# Mutating a minibinder against a pentapeptide repeat protein

The starting design is a 70-residue minibinder that rests two helices, and the loop between them, against a pentapeptide repeat-containing protein from Chloroflexota. Every structure and outcome here is a computed prediction, with nothing measured in the laboratory.

The target sequence, which may be one domain of the protein: MNDFTLEQIQEIVRKLERSQLSGANLSGSNLIRANLFGAFMNGADLHQANMRGANLGSAKLQQADLSEAKMDPVYLIRADLTGANLQNANLQNAVMYEANLTDANMRNTYLINTRLNGSNLRNADLSGAVMDSADLKRADLRGANLQNANLQNTDLTNTKYDRDTQWPKNFDPETAGAILITMSK

The starting design: MKLELEDLSKKSQKNVKNYISSFSGINTLEQYEHVAEFIAEQFGFPLDDLGYTDEEIKELVEEYIKEVSQ

A model of the two together, with the target as the first chain:
């Protein structure tokens, strides 16, 4: 019986755009440089998956388990990660423009040099995240938990926050260029 | 506004080439929009601020594809 070669397998993962993978068990899988653009992966198990160099633009990853995944680098532009588990994931150098991370678990996530421009991080748990040199220009942090996060050299220009946003001790978001959003009632 | 490839640093040009290469082909408007957004952010702008029509987005991306495929 002839199986696919490694090169043929690499070609297959390059053609997974818009694939139907919701609820799939992909834990520990090798998805290096996979093209998953627009893939449907809600509730997928991607725990410890290797997605270095993958394109997950517009992917649907609501409630997916991405904990401990290797995503340095990865493209997640406009991906829907609402309620996803990203705890301890490596997102260094990821490009996540306008990604939806509402309610995501991002505890202790590695976000060094991560581009989160315009992303929605409302109510995300970023406690303990390592965000050195992350770009959060125009992002939305209302309700987010950033306690014990490392925000050294983080760009918070025009980043929205509110009174429910929890900042690291001694961090002044207003001085960093973030914009306090207040709501009636 | 014109977003010319040669106005980007060599690092940004490489970043654009790498992103384009992450697709198996760019054939849908949504894919063109993703590439255009990536390009615009290399210049420091969200794509929406530039007011491009769908045709202008496709033209921008096709010029970049042509230039980086050499």
């Amino acid at each position: 019986m002839n199986d696919f070669t490694l090169e043929q397998i690499q070609e297959i993962v390059r053609k997974l755009e818009r694939s139907q993978l919701s609820g799939a068990n992909l834990s520990g899988s090798n998805l290096i440089r996979a093209n998953l653009f627009g893939a449907f992966m809600n509730g997928a198990d991607l725990h410890q998956a290797n997605m270095r160099g993958a394109n997950l633009g517009s992917a649907k990853l609501q409630q997916a388990d991405l904990s401990e995944a290797k995503m340095d680098p990865v493209y997640l532009i406009r991906a829907d990660l609402t309620g996803a588990n990203l705890q301890n994931a490596n997102l260094q150098n990821a490009v996540m423009y306008e990604a939806n991370l509402t309610d995501a678990n991002m505890r202790n996530t590695y976000l060094i040099n991560t581009r989160l421009n315009g992303s929605n991080l409302r109510n995300a748990d970023l406690s303990g995240a390592v965000m050195d040199s992350a770009d959060l220009k125009r992002a939305d942090l209302r309700g987010a938990n950033l306690q014990n996060a490392n925000l050294q050299n983080t760009d918070l220009t025009n980043t929205k926050y509110d009174r429910d946003t929890q900042w690291p001790k001694n961090f002044d978001p207003e001085t960093a260029g973030a914009i306090l959003i207040t709501m009636s009632k | 506004m014109k977003l010319e490839l040669e106005d980007l640093s060599k690092k940004s040009q490489k970043n654009v080439k790498n992103y384009i290469s992450s697709f198996s082909g760019i054939n849908t408007l949504e894919q063109y929009e993703h590439v255009a957004e990536f390009i615009a952010e290399q210049f420091g702008f969200p794509l929406d601020d530039l007011g491009y029509t769908d045709e202008e987005i496709k033209e921008l991306v096709e010029e970049y594809i042509k230039e980086v495929s050499q």

From the binder's first helix, Y19 lies against target Y75 and I77, and S22 hydrogen-bonds to target N55. In the binder's loop, F23 meets target F37, while S24 reaches target R14 and N35. The second helix runs from target F37 and S58, past I77 and R78, to Y97, N117 and R138. Each trial mutates the running best, at first the starting design, and is compared with it.

1. Binder Q31, in the second helix, rests against target F37. What happens when Q31F offers that ring an aromatic partner? Predicted affinity is far lower, and the starting design stays. The variant cannot be placed reliably on the target, so there are no new contacts to inspect. Aromatic rings often pair well, but a rigid ring may not fit where the flexible glutamine lies.

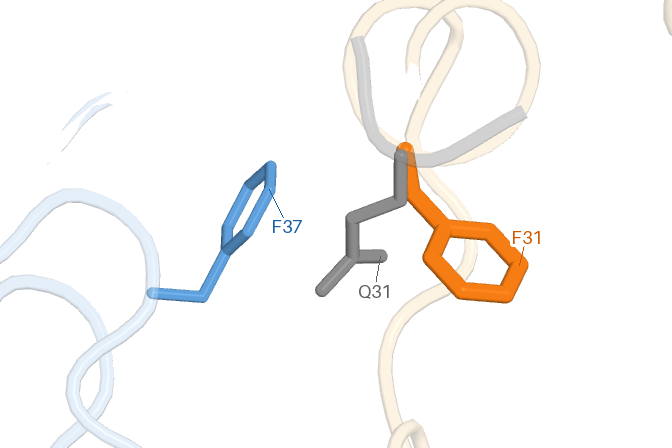
Q31F laid onto the earlier design's pose, with the old side chain in gray, the new one in orange and target F37 in blue. In every panel, a dashed line is a polar contact in that particular model; the text follows the consensus of the predictions, so the two can differ.

2. Binder S24, in the loop, hydrogen-bonds to target N35 and the backbone of target R14, while binder Q31 leans on target F37. How do S24Y and Q31W fare together? The pair underperforms badly in silico and is dropped. No dependable binding arrangement emerges. Tyrosine probably cannot reproduce serine's short-range hydrogen bonds, and tryptophan may crowd target F37, but either mutation could be responsible.

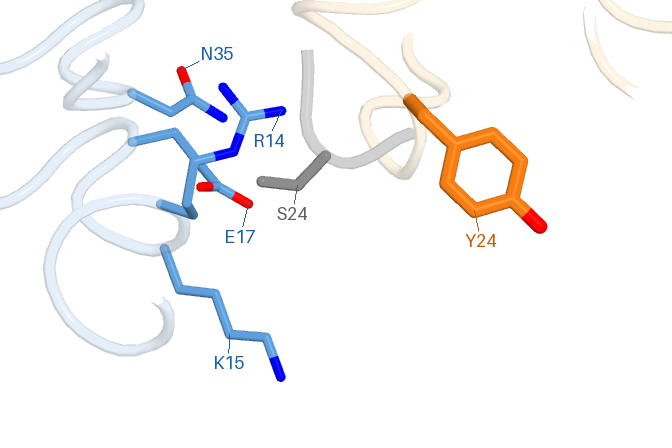
S24Y laid onto the earlier design's pose, near target R14, K15, E17 and N35.

3. Binder E37, in the second helix, forms a salt bridge with target R78 and touches target Y97 and E98, the latter negatively charged like itself. What does E37W do? Predicted affinity is about the same, so the mutation is not kept. The tryptophan lies against target R78, and binder F38 gains contact with target Y97. Relief from charge repulsion may be offset by the lost salt bridge and the burden of fitting a large ring.

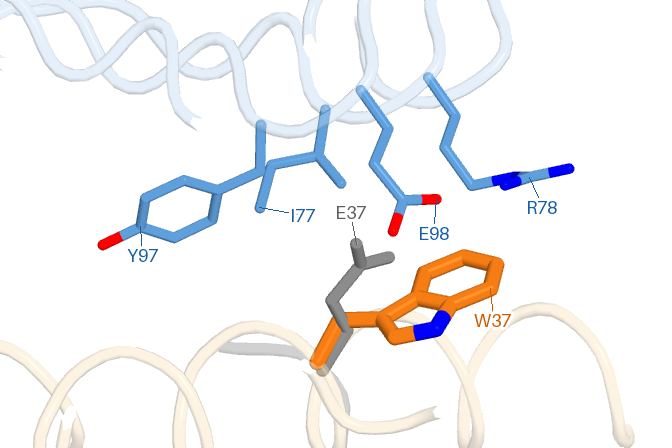
E37W with target I77, R78, Y97 and E98.

4. Farther along the second helix, binder E41 lies against target Y97 and N117, hydrogen-bonds to that asparagine and forms a salt bridge with target R138. Where does E41S leave the design? It is inferior by the score, and the glutamate stays. Serine touches target Y97 and hydrogen-bonds to it, but no longer reaches N117 or R138. The new bond apparently does not make up for glutamate's length and charge.

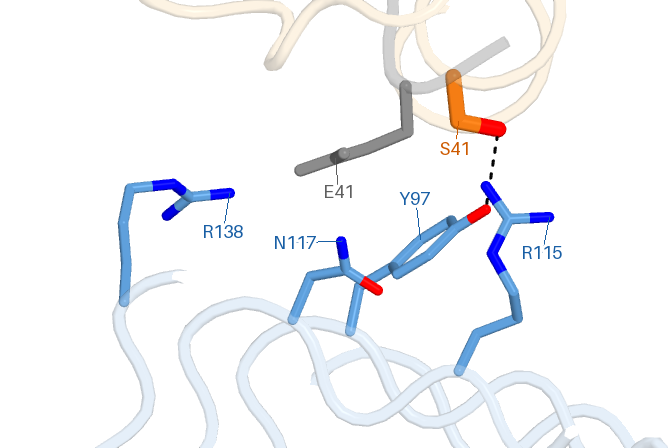
E41S with target Y97, R115, N117 and R138.

5. Binder E37 still pairs with target R78 while sitting beside target Y97 and E98. What if E37A trims it to a methyl group? Predicted affinity is higher, and this variant becomes the running best. Alanine only grazes target R78, and binder F38 picks up contact with target Y97. That contact also appears with tryptophan, so it is unlikely to be the whole explanation. A plausible reading is that an acid beside target E98 costs more than its salt bridge earns, and that alanine removes the charge without adding tryptophan's bulk.

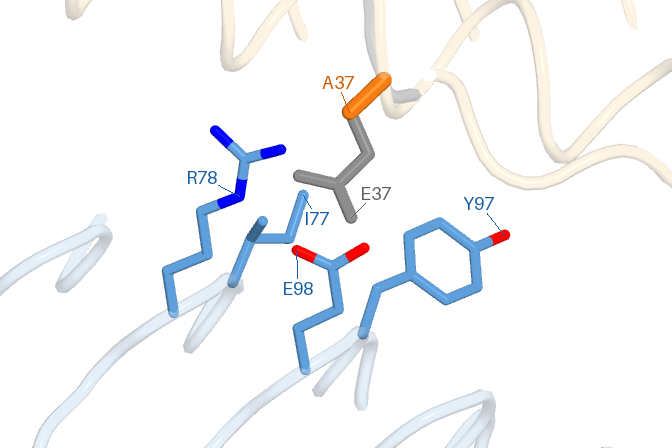
E37A with target I77, R78, Y97 and E98.

6. In the second helix, binder A37 now just brushes target R78, and binder Q42 hydrogen-bonds to target Y97. What comes of combining A37I with Q42E? The variant outperforms the running best in silico, and both mutations are carried forward. Isoleucine nestles against target I77, R78 and Y97, whereas binder E42 hardly reaches Y97. Binder E33 gains a salt bridge with target R78, and the backbone of binder S22 gains a hydrogen bond to target R14. Meanwhile, binder H34 loses contact with target R78, as does binder F38 with target Y97. A medium-sized hydrophobic side chain seems suited to this patch, though the gain cannot be assigned to either mutation alone.

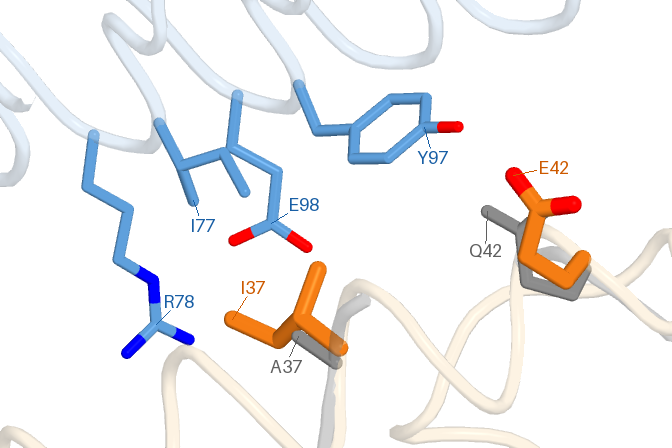
A37I and Q42E with target I77, R78, Y97 and E98.

7. Neither binder E6, in a loop, nor binder K14, in the first helix, has a lasting contact with the target. Do E6K and K14Q make a difference? The variant is about level by the score and is not adopted. The new side chains also stay clear of the target. Binder H34 gains a hydrogen bond to the backbone of target I77 and contact with R78, while ceasing to pack against S58. The mutations probably lie too far from the interface to matter much.

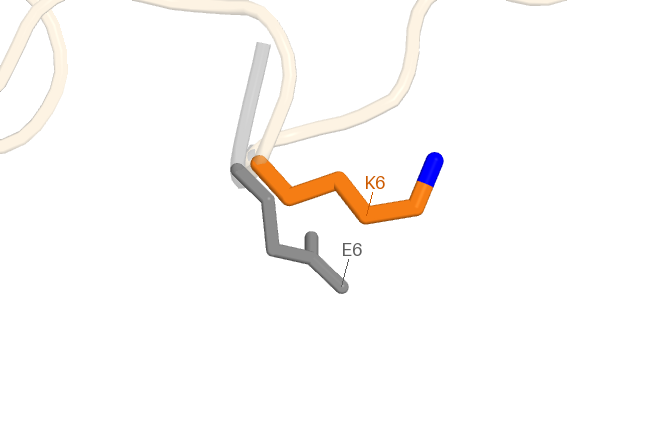
E6K, with no target residue close enough to be drawn.

8. In the binder's loop, F23 rests on target F37 and hydrogen-bonds through its backbone to target R14, while S24 bonds to target N35 and the R14 backbone. How does the design respond to F23L with S24K? The pair is expected to reduce affinity sharply and is discarded. Leucine still meets target F37, but its backbone now bonds to target N35. Lysine lies against target R14 and N35 without serine's hydrogen bonds, and binder S21 and S22 lose their backbone bonds to R14. The loss of this network likely explains the drop, although the two mutations are not separated.

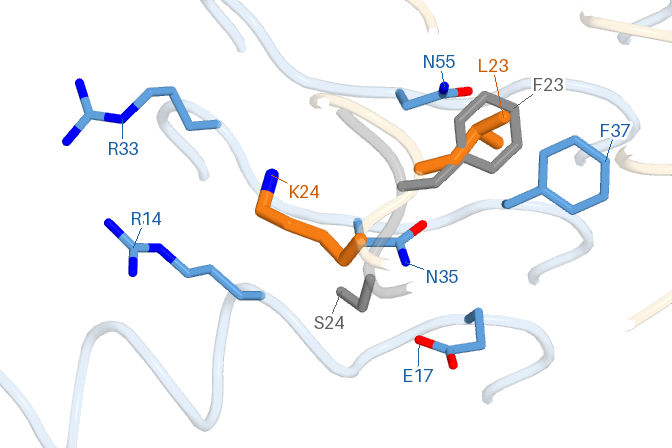
F23L and S24K with target R14, E17, R33, N35, F37 and N55.

9. Binder K14 has no steady partner on the target, whereas binder S24 bonds to target N35 and the R14 backbone. What follows from K14Q with S24T? Predicted affinity is essentially unchanged, and the running best stands. The glutamine stays off the interface, and threonine makes the same hydrogen bonds as serine. Both carry a hydroxyl close to the backbone, which appears to be what this loop position needs.

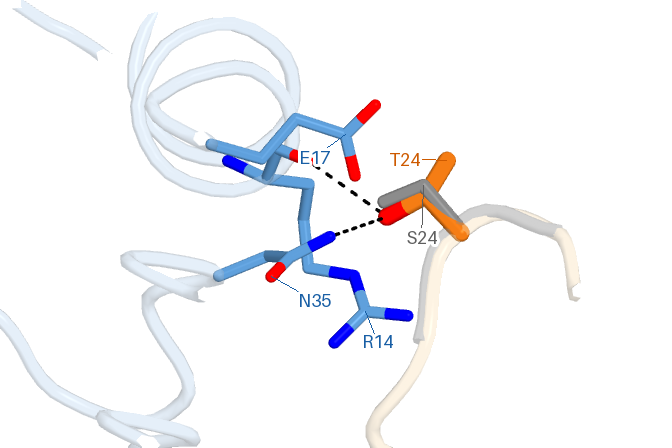
S24T with target R14, E17 and N35.

10. In the first helix, binder N18 skims target Y75. Binder S22 sits against target N55 and Y75, hydrogen-bonding to N55 and, through its backbone, to target R14. What is the effect of N18S with S22K? The variant is far inferior by the score and is set aside. Its position on the target is too uncertain to read contacts from. A long, charged lysine in serine's snug site is the likelier cause, but N18S may contribute.

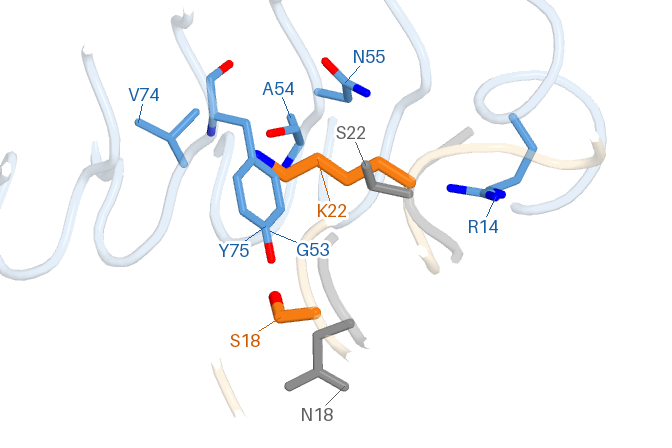
S22K and N18S laid onto the earlier design's pose, near target R14, N55, V74 and Y75.

11. Binder S22 engages target R14, N55 and Y75, and binder E41 reaches target Y97, N117 and R138. How does a variant with S22Y and E41D compare? Its predicted affinity is much lower, so neither mutation is kept. Tyrosine still touches target N55 and Y75, but it bonds to the backbone of target G53, and its own backbone bonds to target N35. Binder residues 21 to 24 all lose their hydrogen bonds with target R14. Aspartate, like serine before it, bonds to target Y97 and misses N117 and R138. A displaced loop and a shortened acid could each be costly.

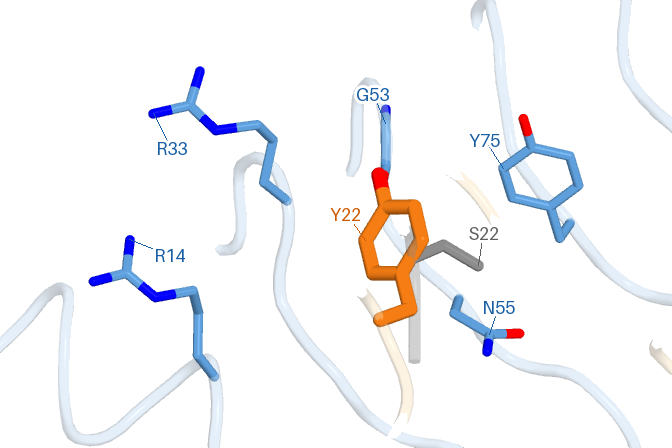
S22Y with target R14, R33, G53, N55 and Y75.

12. In the second helix, binder I37 contacts target I77, R78 and Y97, and binder F38 covers target Y75, I77 and V95. What do I37F and F38K bring? They underperform by a wide margin in silico, leaving the running best in place. The prediction settles on no trustworthy complex. Lysine would put a charge on a largely hydrophobic patch, which is a likely penalty. Tryptophan at binder position 37 is roughly neutral against glutamate, so suspicion falls more on F38K, though losing the isoleucine may also matter.

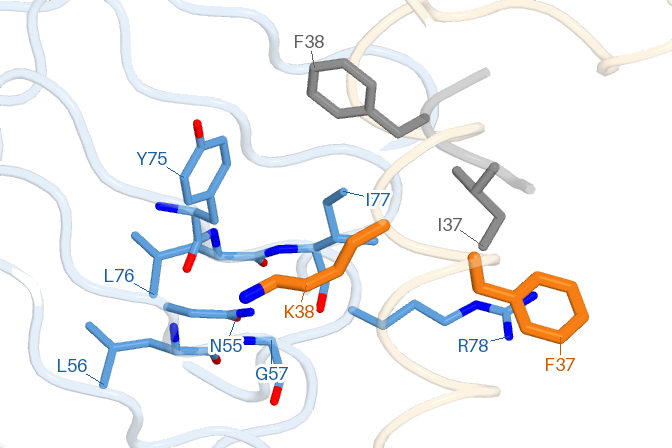
I37F and F38K laid onto the earlier design's pose, near target N55, G57, Y75, I77 and R78.

13. Binder Q31 touches target F37. A helical turn away, binder H34 fits against target F37, G57, S58 and I77 and hydrogen-bonds to S58. Which way do Q31W and H34Y move the prediction? They are expected to reduce affinity greatly and are not retained. No reliable placement is found. Every variant with an aromatic residue at binder position 31 fares poorly, which suggests limited room there. Tyrosine may also be too long for the histidine's site, but its separate effect is unknown.

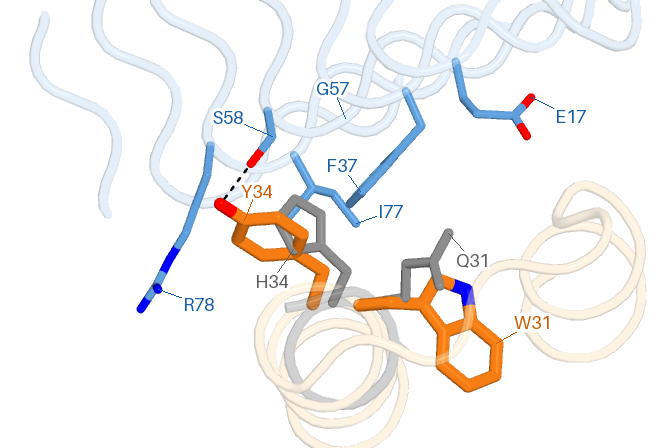
H34Y and Q31W with target E17, F37, G57, S58, I77 and R78.

14. Early in the second helix, binder E30 lies on target F37 and hydrogen-bonds to target S58, while binder E33 pairs with target R78. What results from E30K with E33P? Predicted affinity is far lower, and both glutamates stay. Without a credible model of the complex, contacts cannot explain the result. Proline cannot form the salt bridge and tends to disrupt helices, while lysine reverses a charge facing a surface with several arginines, so either could do the damage.

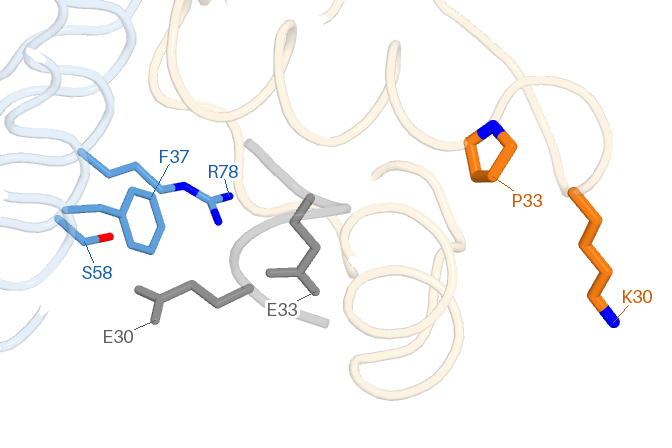
E30K and E33P laid onto the earlier design's pose, near target F37, S58 and R78.

15. Binder S24 ties the loop to target N35 and the backbone of target R14. What does S24T do by itself? It performs about equally in silico, and serine is retained. Threonine preserves the hydrogen bonds, as it does alongside K14Q. Its extra methyl group seems to be tolerated without adding anything useful.

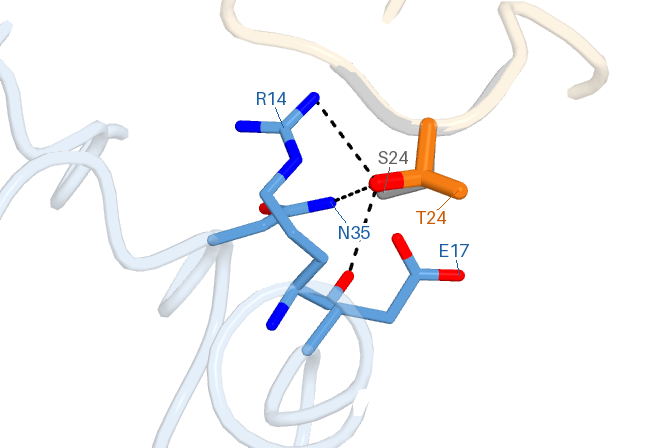
S24T on its own, with target R14, E17 and N35.

The best design overall comes from trial 6. It differs from the start by E37I, reached by way of alanine, and Q42E. Its predicted affinity is far higher than that of the starting design, and its interface is modelled with confidence.

The final design: MKLELEDLSKKSQKNVKNYISSFSGINTLEQYEHVAIFIAEEFGFPLDDLGYTDEEIKELVEEYIKEVSQ

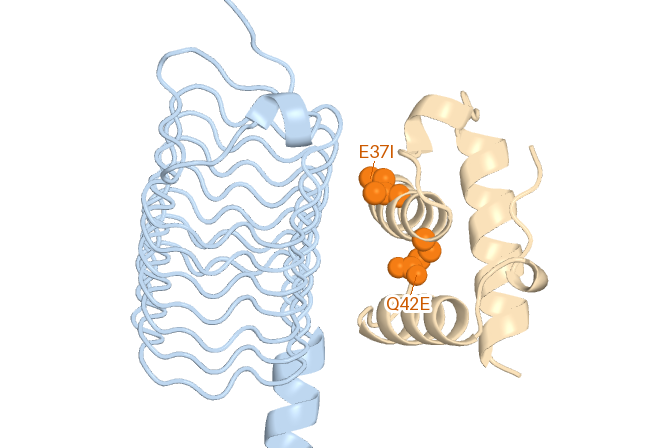
The whole final complex, with the target in pale blue, the binder in pale orange and the side chains that differ from the start as orange spheres.

Against this target, the predictions favor a hydrophobic center with closely fitted polar contacts on either side. In the center, binder Y19, I37 and F38 cover the surface formed by target Y75, I77, V95 and Y97. Binder position 37 does best with a small or medium nonpolar side chain: alanine improves on glutamate, tryptophan does not, and isoleucine together with Q42E improves on alanine.

On one side, the predictions favor small hydroxyl-bearing residues, with serine at binder position 22 and serine or threonine at 24, which appear to keep the loop bonded to target R14. Nearby, binder F23, E30, Q31 and H34 gather around target F37, and binder E33 pairs with target R78. On the other side, binder position 41 is best served by glutamate, which is long enough to reach target N117 and R138.

The clearest changes to avoid in the binder are an aromatic ring at 31 and a shorter side chain at 41. Large residues at 22 or 24, leucine at 23, lysine at 30 or 38, proline at 33 and tyrosine at 34 also deserve caution, although their steep predicted losses all come from paired mutations.